Substitutions in an antibody Fv against ribosomal protein eS6

The target is small ribosomal subunit protein eS6 from Euryarchaeota.

Target sequence: MTKIKLVISDKNTGRAYQIDTENVFLGLEIGKEFDGSKIGLKGYKLRVTGGSNKDGTPMRADLPGGDKKKVLFRKNGVGYKQKRKGERKRKMVCGRRVTGDTVQLNTVISQYGNIDIEEAVGKLKTE

Starting heavy chain (HC) and light chain (LC), each numbered sequentially: VH: QITLKESGPTLVKPTQTLTLTCTFSGFSLDDADVIISWIRQPPGKALEWLALITAFDGTLNNPSLKSRLTVTKDTSKNQVVLTMTNMDPVDTATYYCARLNRGQGLAYWGQGTLVTVSS VL: DIQMTQSPSSLSTSVGDRVTITCRASQGIHNKLAWYQQKPGKAPKLLIYEASSLQSGVASRFSGSGSGTDFTFTISSLQPEDVATYFCQQNLGDRLTFGQGTKLEIK

Co-folded model of the target and the binder:
Amino acid sequence: MTKIKLVISDKNTGRAYQIDTENVFLGLEIGKEFDGSKIGLKGYKLRVTGGSNKDGTPMRADLPGGDKKKVLFRKNGVGYKQKRKGERKRKMVCGRRVTGDTVQLNTVISQYGNIDIEEAVGKLKTE
Amino acid sequence: QITLKESGPTLVKPTQTLTLTCTFSGFSLDDADVIISWIRQPPGKALEWLALITAFDGTLNNPSLKSRLTVTKDTSKNQVVLTMTNMDPVDTATYYCARLNRGQGLAYWGQGTLVTVSS
Amino acid sequence: DIQMTQSPSSLSTSVGDRVTITCRASQGIHNKLAWYQQKPGKAPKLLIYEASSLQSGVASRFSGSGSGTDFTFTISSLQPEDVATYFCQQNLGDRLTFGQGTKLEIK
Repeated sequence: MTKIKLVISDKNTGRAYQIDTENVFLGLEIGKEFDGSKIGLKGYKLRVTGGSNKDGTPMRADLPGGDKKKVLFRKNGVGYKQKRKGERKRKMVCGRRVTGDTVQLNTVISQYGNIDIEEAVGKLKTE
Repeated sequence: QITLKESGPTLVKPTQTLTLTCTFSGFSLDDADVIISWIRQPPGKALEWLALITAFDGTLNNPSLKSRLTVTKDTSKNQVVLTMTNMDPVDTATYYCARLNRGQGLAYWGQGTLVTVSS
Repeated sequence: DIQMTQSPSSLSTSVGDRVTITCRASQGIHNKLAWYQQKPGKAPKLLIYEASSLQSGVASRFSGSGSGTDFTFTISSLQPEDVATYFCQQNLGDRLTFGQGTKLEIK
């Protein structure tokens, strides 16, 4: 198992927390909720919101699988203006599924436990 | 002791859906580092990995078969279930479930169950 | 997909001989390689994990070495009970692939 950075966002305070851990999240997808008690966050549930692989390529919720893909822009969009009709631009993204190449997993707290999140995360870091 | 056992039909007709159950004891699916894998072996041929499921319900399927495979779990029964659609005679094999631990290989295997796909 | 190629596909040798089996990965896998023994009608048995670590309860005549793409499995002195098929397997990340196997027989 490779190491992964778990980012935990707290919508109530606007704060985010980070835990370095083994990649036990293999095969999870953006939008899935998981039980935080299995990683020491008793009573918490977390929802996967995104992530990135080892070369910084972002995960994309609407793309199935875990492989990197170039996504073709066929028309004008934010940051891209066609110079002539039919011009296209490709950008690298990866799929919605956590793989062994995933190095950061972004989550949001969807259910709070009894212990304050800052205290709970602090206990994990002292192992 | 940790044990795994495959159960399900031994004979399936072409186009039918195969459902296999892995029942295990001596550990819990709630353990964060537990990964259950399905592997098959056609008679006299190499092992082929099919799919896995993790403690967090993450699943991965062999890319060549991914639309045919579904893996689910039932923690209350200590079971993992493999469903494989549209069976064909080439899918005749011994099917194994096995436990992969973090940092180790597949240390715990079931005995295997032979599934024959024939008219 | 990471392909694993074993060599040789079969081997016939004498009790007491040194046996060497090789496995090559199609891309670097660090030390994330395991070796299995399989006897007819039985599930595979894990012998070596992380290229060189001996699984608990496995005889010391079995060993493994290598990293990156090239790996070697050795039986230092072949015993009659070692007649089996041997497989390598990579477990880097989320993809598990096996070598095609090496059938080992006694002359």

Every structure and binding effect described here is computed rather than measured.

We need a binder at least as good as the starting design. Does HC Thr54 to Phe clear that bar? No, it is predicted to fall short. This CDR-H2 threonine rests against target Leu26, and a phenyl ring may be too bulky for the space, though the mutant has no reliable pose to confirm that. The start remains the parent sequence, meaning the best design so far.

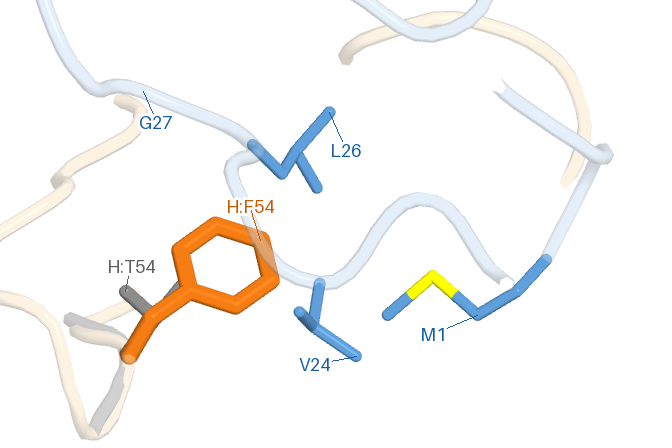
HC Thr54 to Phe, overlaid on the parent pose near target Val24, Leu26 and Gly27, with the old side chain gray, the new one orange and target residues blue. The close-ups each come from a single predicted structure, whose polar contacts are dashed; the text goes by what most predictions agree on, which may be fewer bonds.

After HC Thr59 to Pro, does the antibody bind more or less avidly? Less avidly, the prediction suggests. Thr59, also in CDR-H2, only grazes target Leu26, Gly27 and Arg97, and the mutant cannot be placed with confidence. Proline restricts the backbone and may distort the loop. We keep threonine.

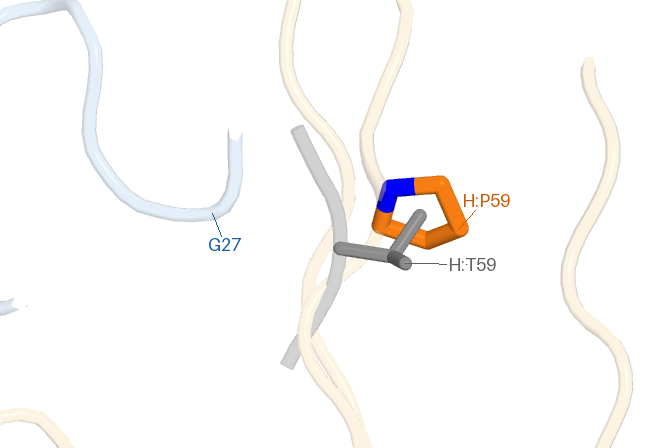
HC Thr59 to Pro, overlaid on the parent pose beside target Gly27.

Does HC Gln104 to Tyr make the binder stickier? Yes, it is modelled as stickier. Neither residue holds a steady contact with the target from this CDR-H3 position, so the contacts leave the gain unexplained. Tyr104 enters the parent sequence.

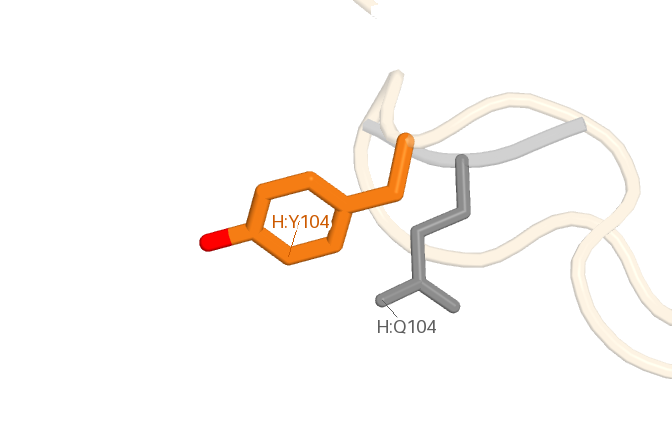
HC Gln104 to Tyr, with no target residue near enough to draw.

What happens if we go with HC Phe56 to His? Predicted binding gets much weaker. From CDR-H2, Phe56 nestles among target Val24, Phe25, Phe34, Lys38 and Ile39, a largely hydrophobic patch. The mutant has no dependable pose, but the smaller, more polar histidine probably suits that patch poorly. Phenylalanine stays.

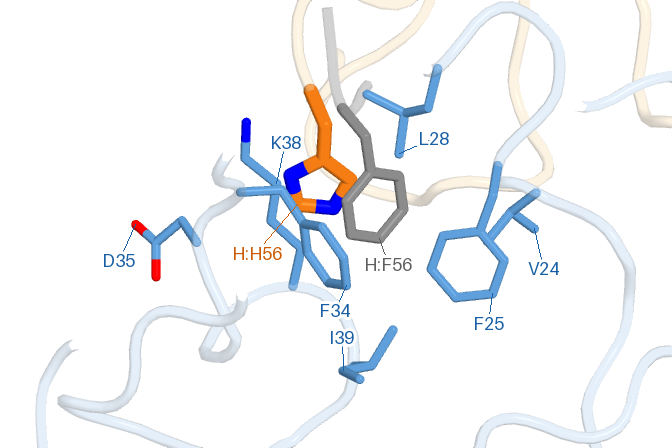
HC Phe56 to His, overlaid on the parent pose among target Val24, Phe25, Phe34, Lys38 and Ile39.

Is HC Phe56 to His together with HC Gly58 to Glu likely to strengthen binding? No, the pair is expected to weaken it greatly. Besides losing the phenyl ring, the mutant puts a charge where glycine skims target Leu26, Gly27 and Leu28. Its pose is uncertain, and since histidine alone is already costly, we cannot judge the glutamate. Neither is kept.

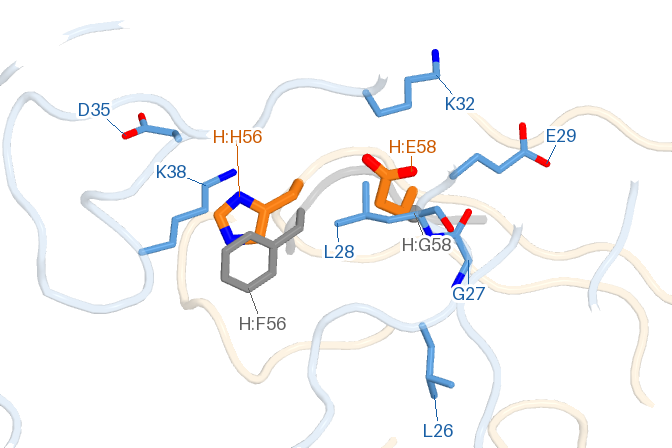
HC Phe56 to His and Gly58 to Glu, overlaid on the parent pose near target Leu26, Gly27, Leu28 and Lys38.

Does a mutant with HC Arg102 to Tyr and LC Asp94 to Glu at least equal the parent sequence? Yes, and it is predicted to surpass it by far. In CDR-H3, Arg102 brushes target Met1 and Glu22, whereas tyrosine makes no lasting contact. In CDR-L3, Asp94 lies against target Thr99. Glu94 instead meets target Gly65, hydrogen-bonds to the Gly66 backbone and forms a salt bridge with Arg97, despite the negative Asp67 nearby.

Elsewhere, HC Ala32 picks up target Lys38, the HC Thr59 backbone bonds to target Arg97, and LC His30 meets target Lys54. Glutamate's longer reach is a plausible contributor, but neither substitution is tested alone. Both are carried forward.

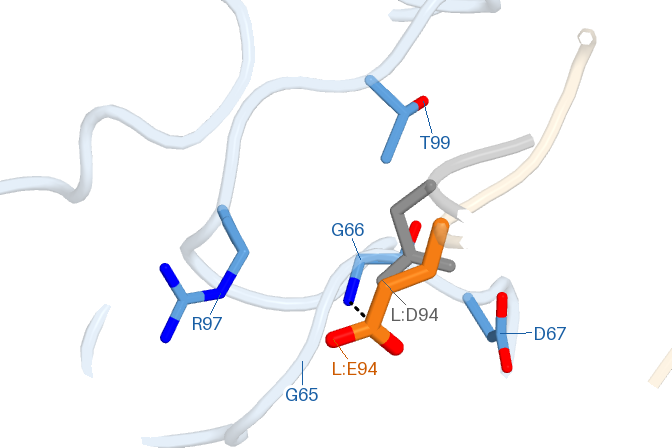
LC Asp94 to Glu, with the old binder overlaid on the new pose, near target Gly65, Gly66, Asp67, Arg97 and Thr99.

With HC Leu52 to Trp and LC His30 to Gln, is binding more or less avid? Far less avid, by the computation. In the parent, Leu52 of CDR-H2 touches target Leu26, and His30 of CDR-L1 touches target Lys54. Tryptophan might crowd its site, but without a trustworthy pose or separate mutants we cannot assign blame. Both are dropped.

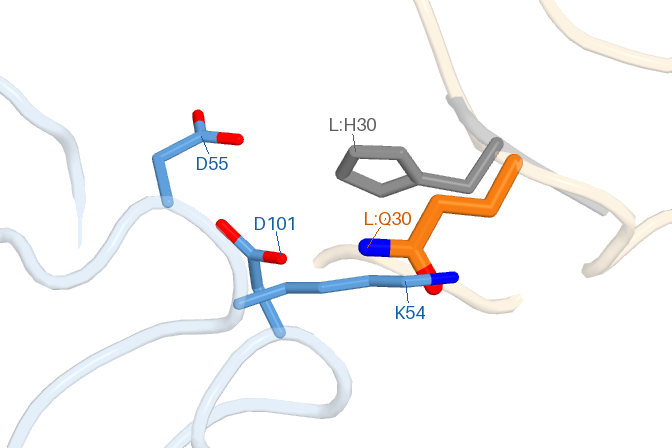
LC His30 to Gln, overlaid on the parent pose near target Lys54, Asp55 and Asp101.

Do HC Tyr104 to Val and LC Leu92 to Tyr make the binder stickier? No, it is modelled as much less sticky. In the current parent, Tyr104 lies against target Thr2, Asn23, Leu26 and Gly100, hydrogen-bonding to the side chain and backbone of Asn23. Valine, short and lacking a hydroxyl, keeps none of this.

Leu92 in CDR-L3 pairs its backbone with those of target Gly100 and Asp101, whereas Tyr92 hydrogen-bonds to target Lys54, which LC His30 no longer touches. Either substitution could account for the loss, and the parent sequence stands.

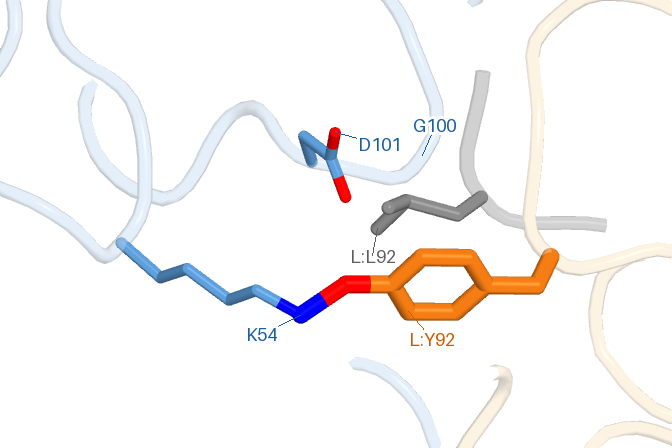
LC Leu92 to Tyr beside target Lys54, Gly100 and Asp101.

Is LC Asn91 to Val likely to strengthen binding? Yes, that is the prediction. Both residues scarcely reach target Gly100 from CDR-L3. Elsewhere, the HC Tyr102 backbone gains a hydrogen bond to target Thr2, while LC Glu94 loses its salt bridge to target Arg97. The benefit may be indirect, perhaps through loop shape. Val91 joins the parent sequence.

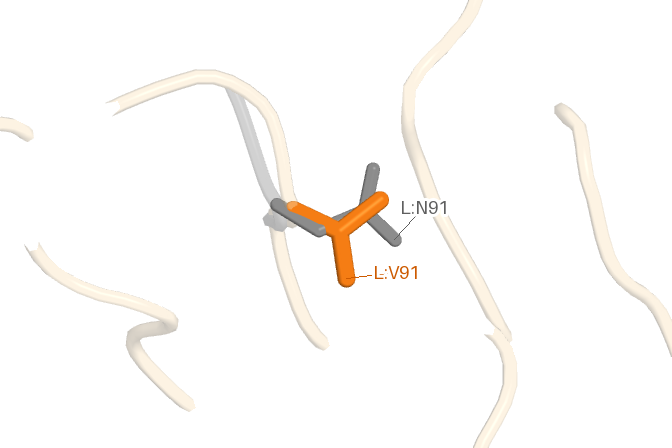
LC Asn91 to Val, with no target residue close enough to show.

Can HC Tyr102 to Arg with LC Leu96 to Trp meet the parent's standard? Yes, and its computed binding exceeds it. The restored arginine keeps the backbone bond to target Thr2 and the contact with Glu22, though not with Met1. In CDR-L3, Leu96 has no stable contact, but the larger tryptophan reaches target Leu26, plausibly burying more hydrophobic surface. At target Arg97, the LC Glu94 salt bridge returns and the HC Thr59 bond disappears. Both substitutions go forward, with their separate shares unknown.

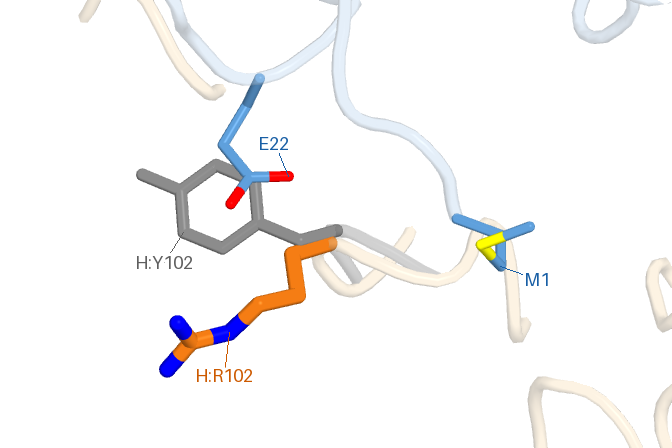
HC Tyr102 to Arg beside target Met1 and Glu22.

Does LC Asn31 to Tyr clear the bar the parent now sets? Yes, it roughly matches it in predicted binding. Asn31 in CDR-L1 rests on target Met1, while tyrosine only brushes Met1 and Lys54. LC Lys32 gains a hydrogen bond to the target Gly100 backbone as LC Leu92 loses its backbone pairing, so the changes may offset each other. With no clear gain, asparagine stays.

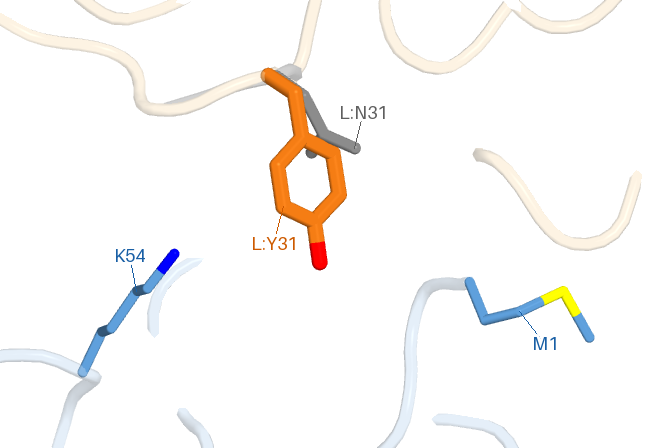
LC Asn31 to Tyr beside target Met1 and Lys54.

After HC Ala55 to Leu and HC Gly103 to Glu, does the antibody bind more or less avidly? Much less avidly, as modelled. Ala55 in CDR-H2 makes a backbone hydrogen bond to target Lys38, which leucine merely leans against. Gly103 in CDR-H3 grazes target Thr2, whereas glutamate lies on Met1. HC Ala32 also lets go of target Lys38, and LC Leu92 loses its backbone pairing. Added bulk may displace either loop. We keep neither substitution.

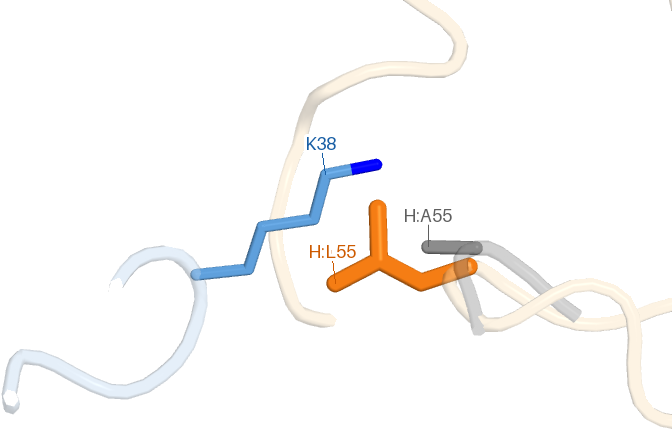
HC Ala55 to Leu beside target Lys38.

Does HC Gly58 to Tyr give a stickier binder? No, it is predicted to be far less sticky. Where glycine hardly touches the target, tyrosine contacts target Gly27, Leu28 and Lys32 and hydrogen-bonds to the Glu33 backbone. However, HC Ala55 loses its bond to target Lys38, and HC Phe56 loses target Ile39. The new contacts seem to come at the expense of more valuable ones. Glycine stays.

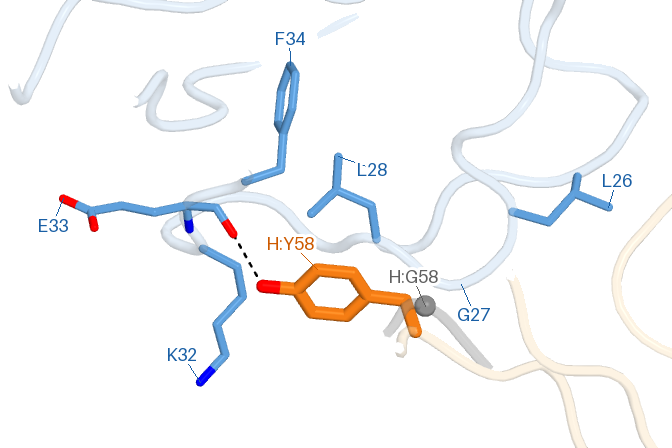
HC Gly58 to Tyr among target Gly27, Leu28, Lys32 and Glu33.

What happens with HC Tyr104 to Ile and LC Glu50 to Asp? Computed binding gets much weaker. Isoleucine still touches target Thr2 but gives up Leu26 and the hydrogen bonds to Asn23. In CDR-L2, aspartate preserves glutamate's bond to the target Met1 backbone. HC Thr59 regains its bond to target Arg97, while LC Leu92 loses its backbone pairing. Removing the tyrosine is the likelier cause, though it is not isolated. The parent sequence is retained.

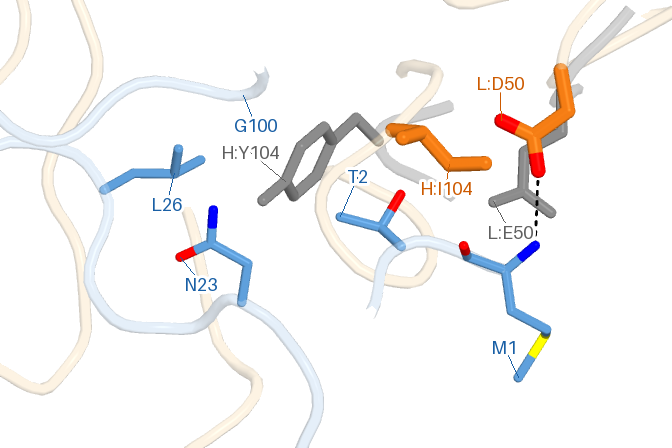
HC Tyr104 to Ile and LC Glu50 to Asp near target Met1, Thr2, Asn23 and Leu26.

The best design overall carries HC Gln104 to Tyr, LC Asn91 to Val, LC Asp94 to Glu and LC Leu96 to Trp. It has a confidently modelled interface and is predicted to bind far better than the start.

Final sequence: VH: QITLKESGPTLVKPTQTLTLTCTFSGFSLDDADVIISWIRQPPGKALEWLALITAFDGTLNNPSLKSRLTVTKDTSKNQVVLTMTNMDPVDTATYYCARLNRGYGLAYWGQGTLVTVSS VL: DIQMTQSPSSLSTSVGDRVTITCRASQGIHNKLAWYQQKPGKAPKLLIYEASSLQSGVASRFSGSGSGTDFTFTISSLQPEDVATYFCQQVLGERWTFGQGTKLEIK

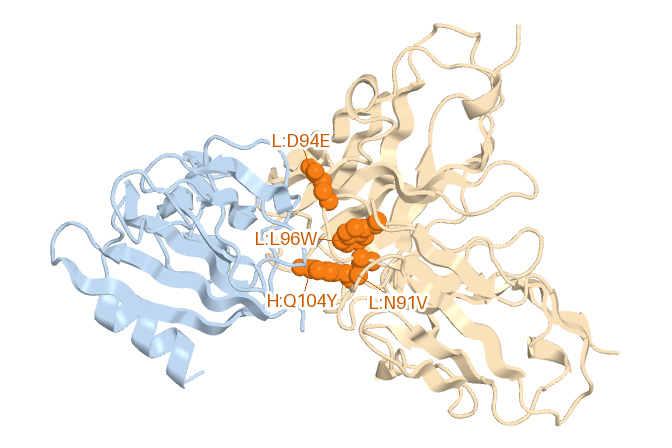
The final complex, with the target pale blue, the binder pale orange and side chains that differ from the start as orange spheres.

So what does this target want from a binder? The predictions favor a hydrophobic ring at HC 56 for the patch around target Val24, Phe34 and Ile39, and tyrosine at HC 104, which both covers target Leu26 and hydrogen-bonds to Asn23. In the favored design, HC Leu52, Thr54 and Leu60 and LC Trp96 also gather around that leucine, while LC Glu94 reaches target Gly66 and Arg97. The support for Trp96 and Glu94 comes only from paired substitutions, whereas LC Val91 is favored on its own despite little direct contact.

The predictions disfavor histidine at HC 56, proline at HC 59 and large rings at HC 54 or 58. Paired mutants also caution against enlarging HC 52, 55 or 103, or putting an aliphatic side chain at HC 104. Above all, they favor preserving the fit of CDR-H2 around target Lys38 and Ile39 over adding contacts that disturb it.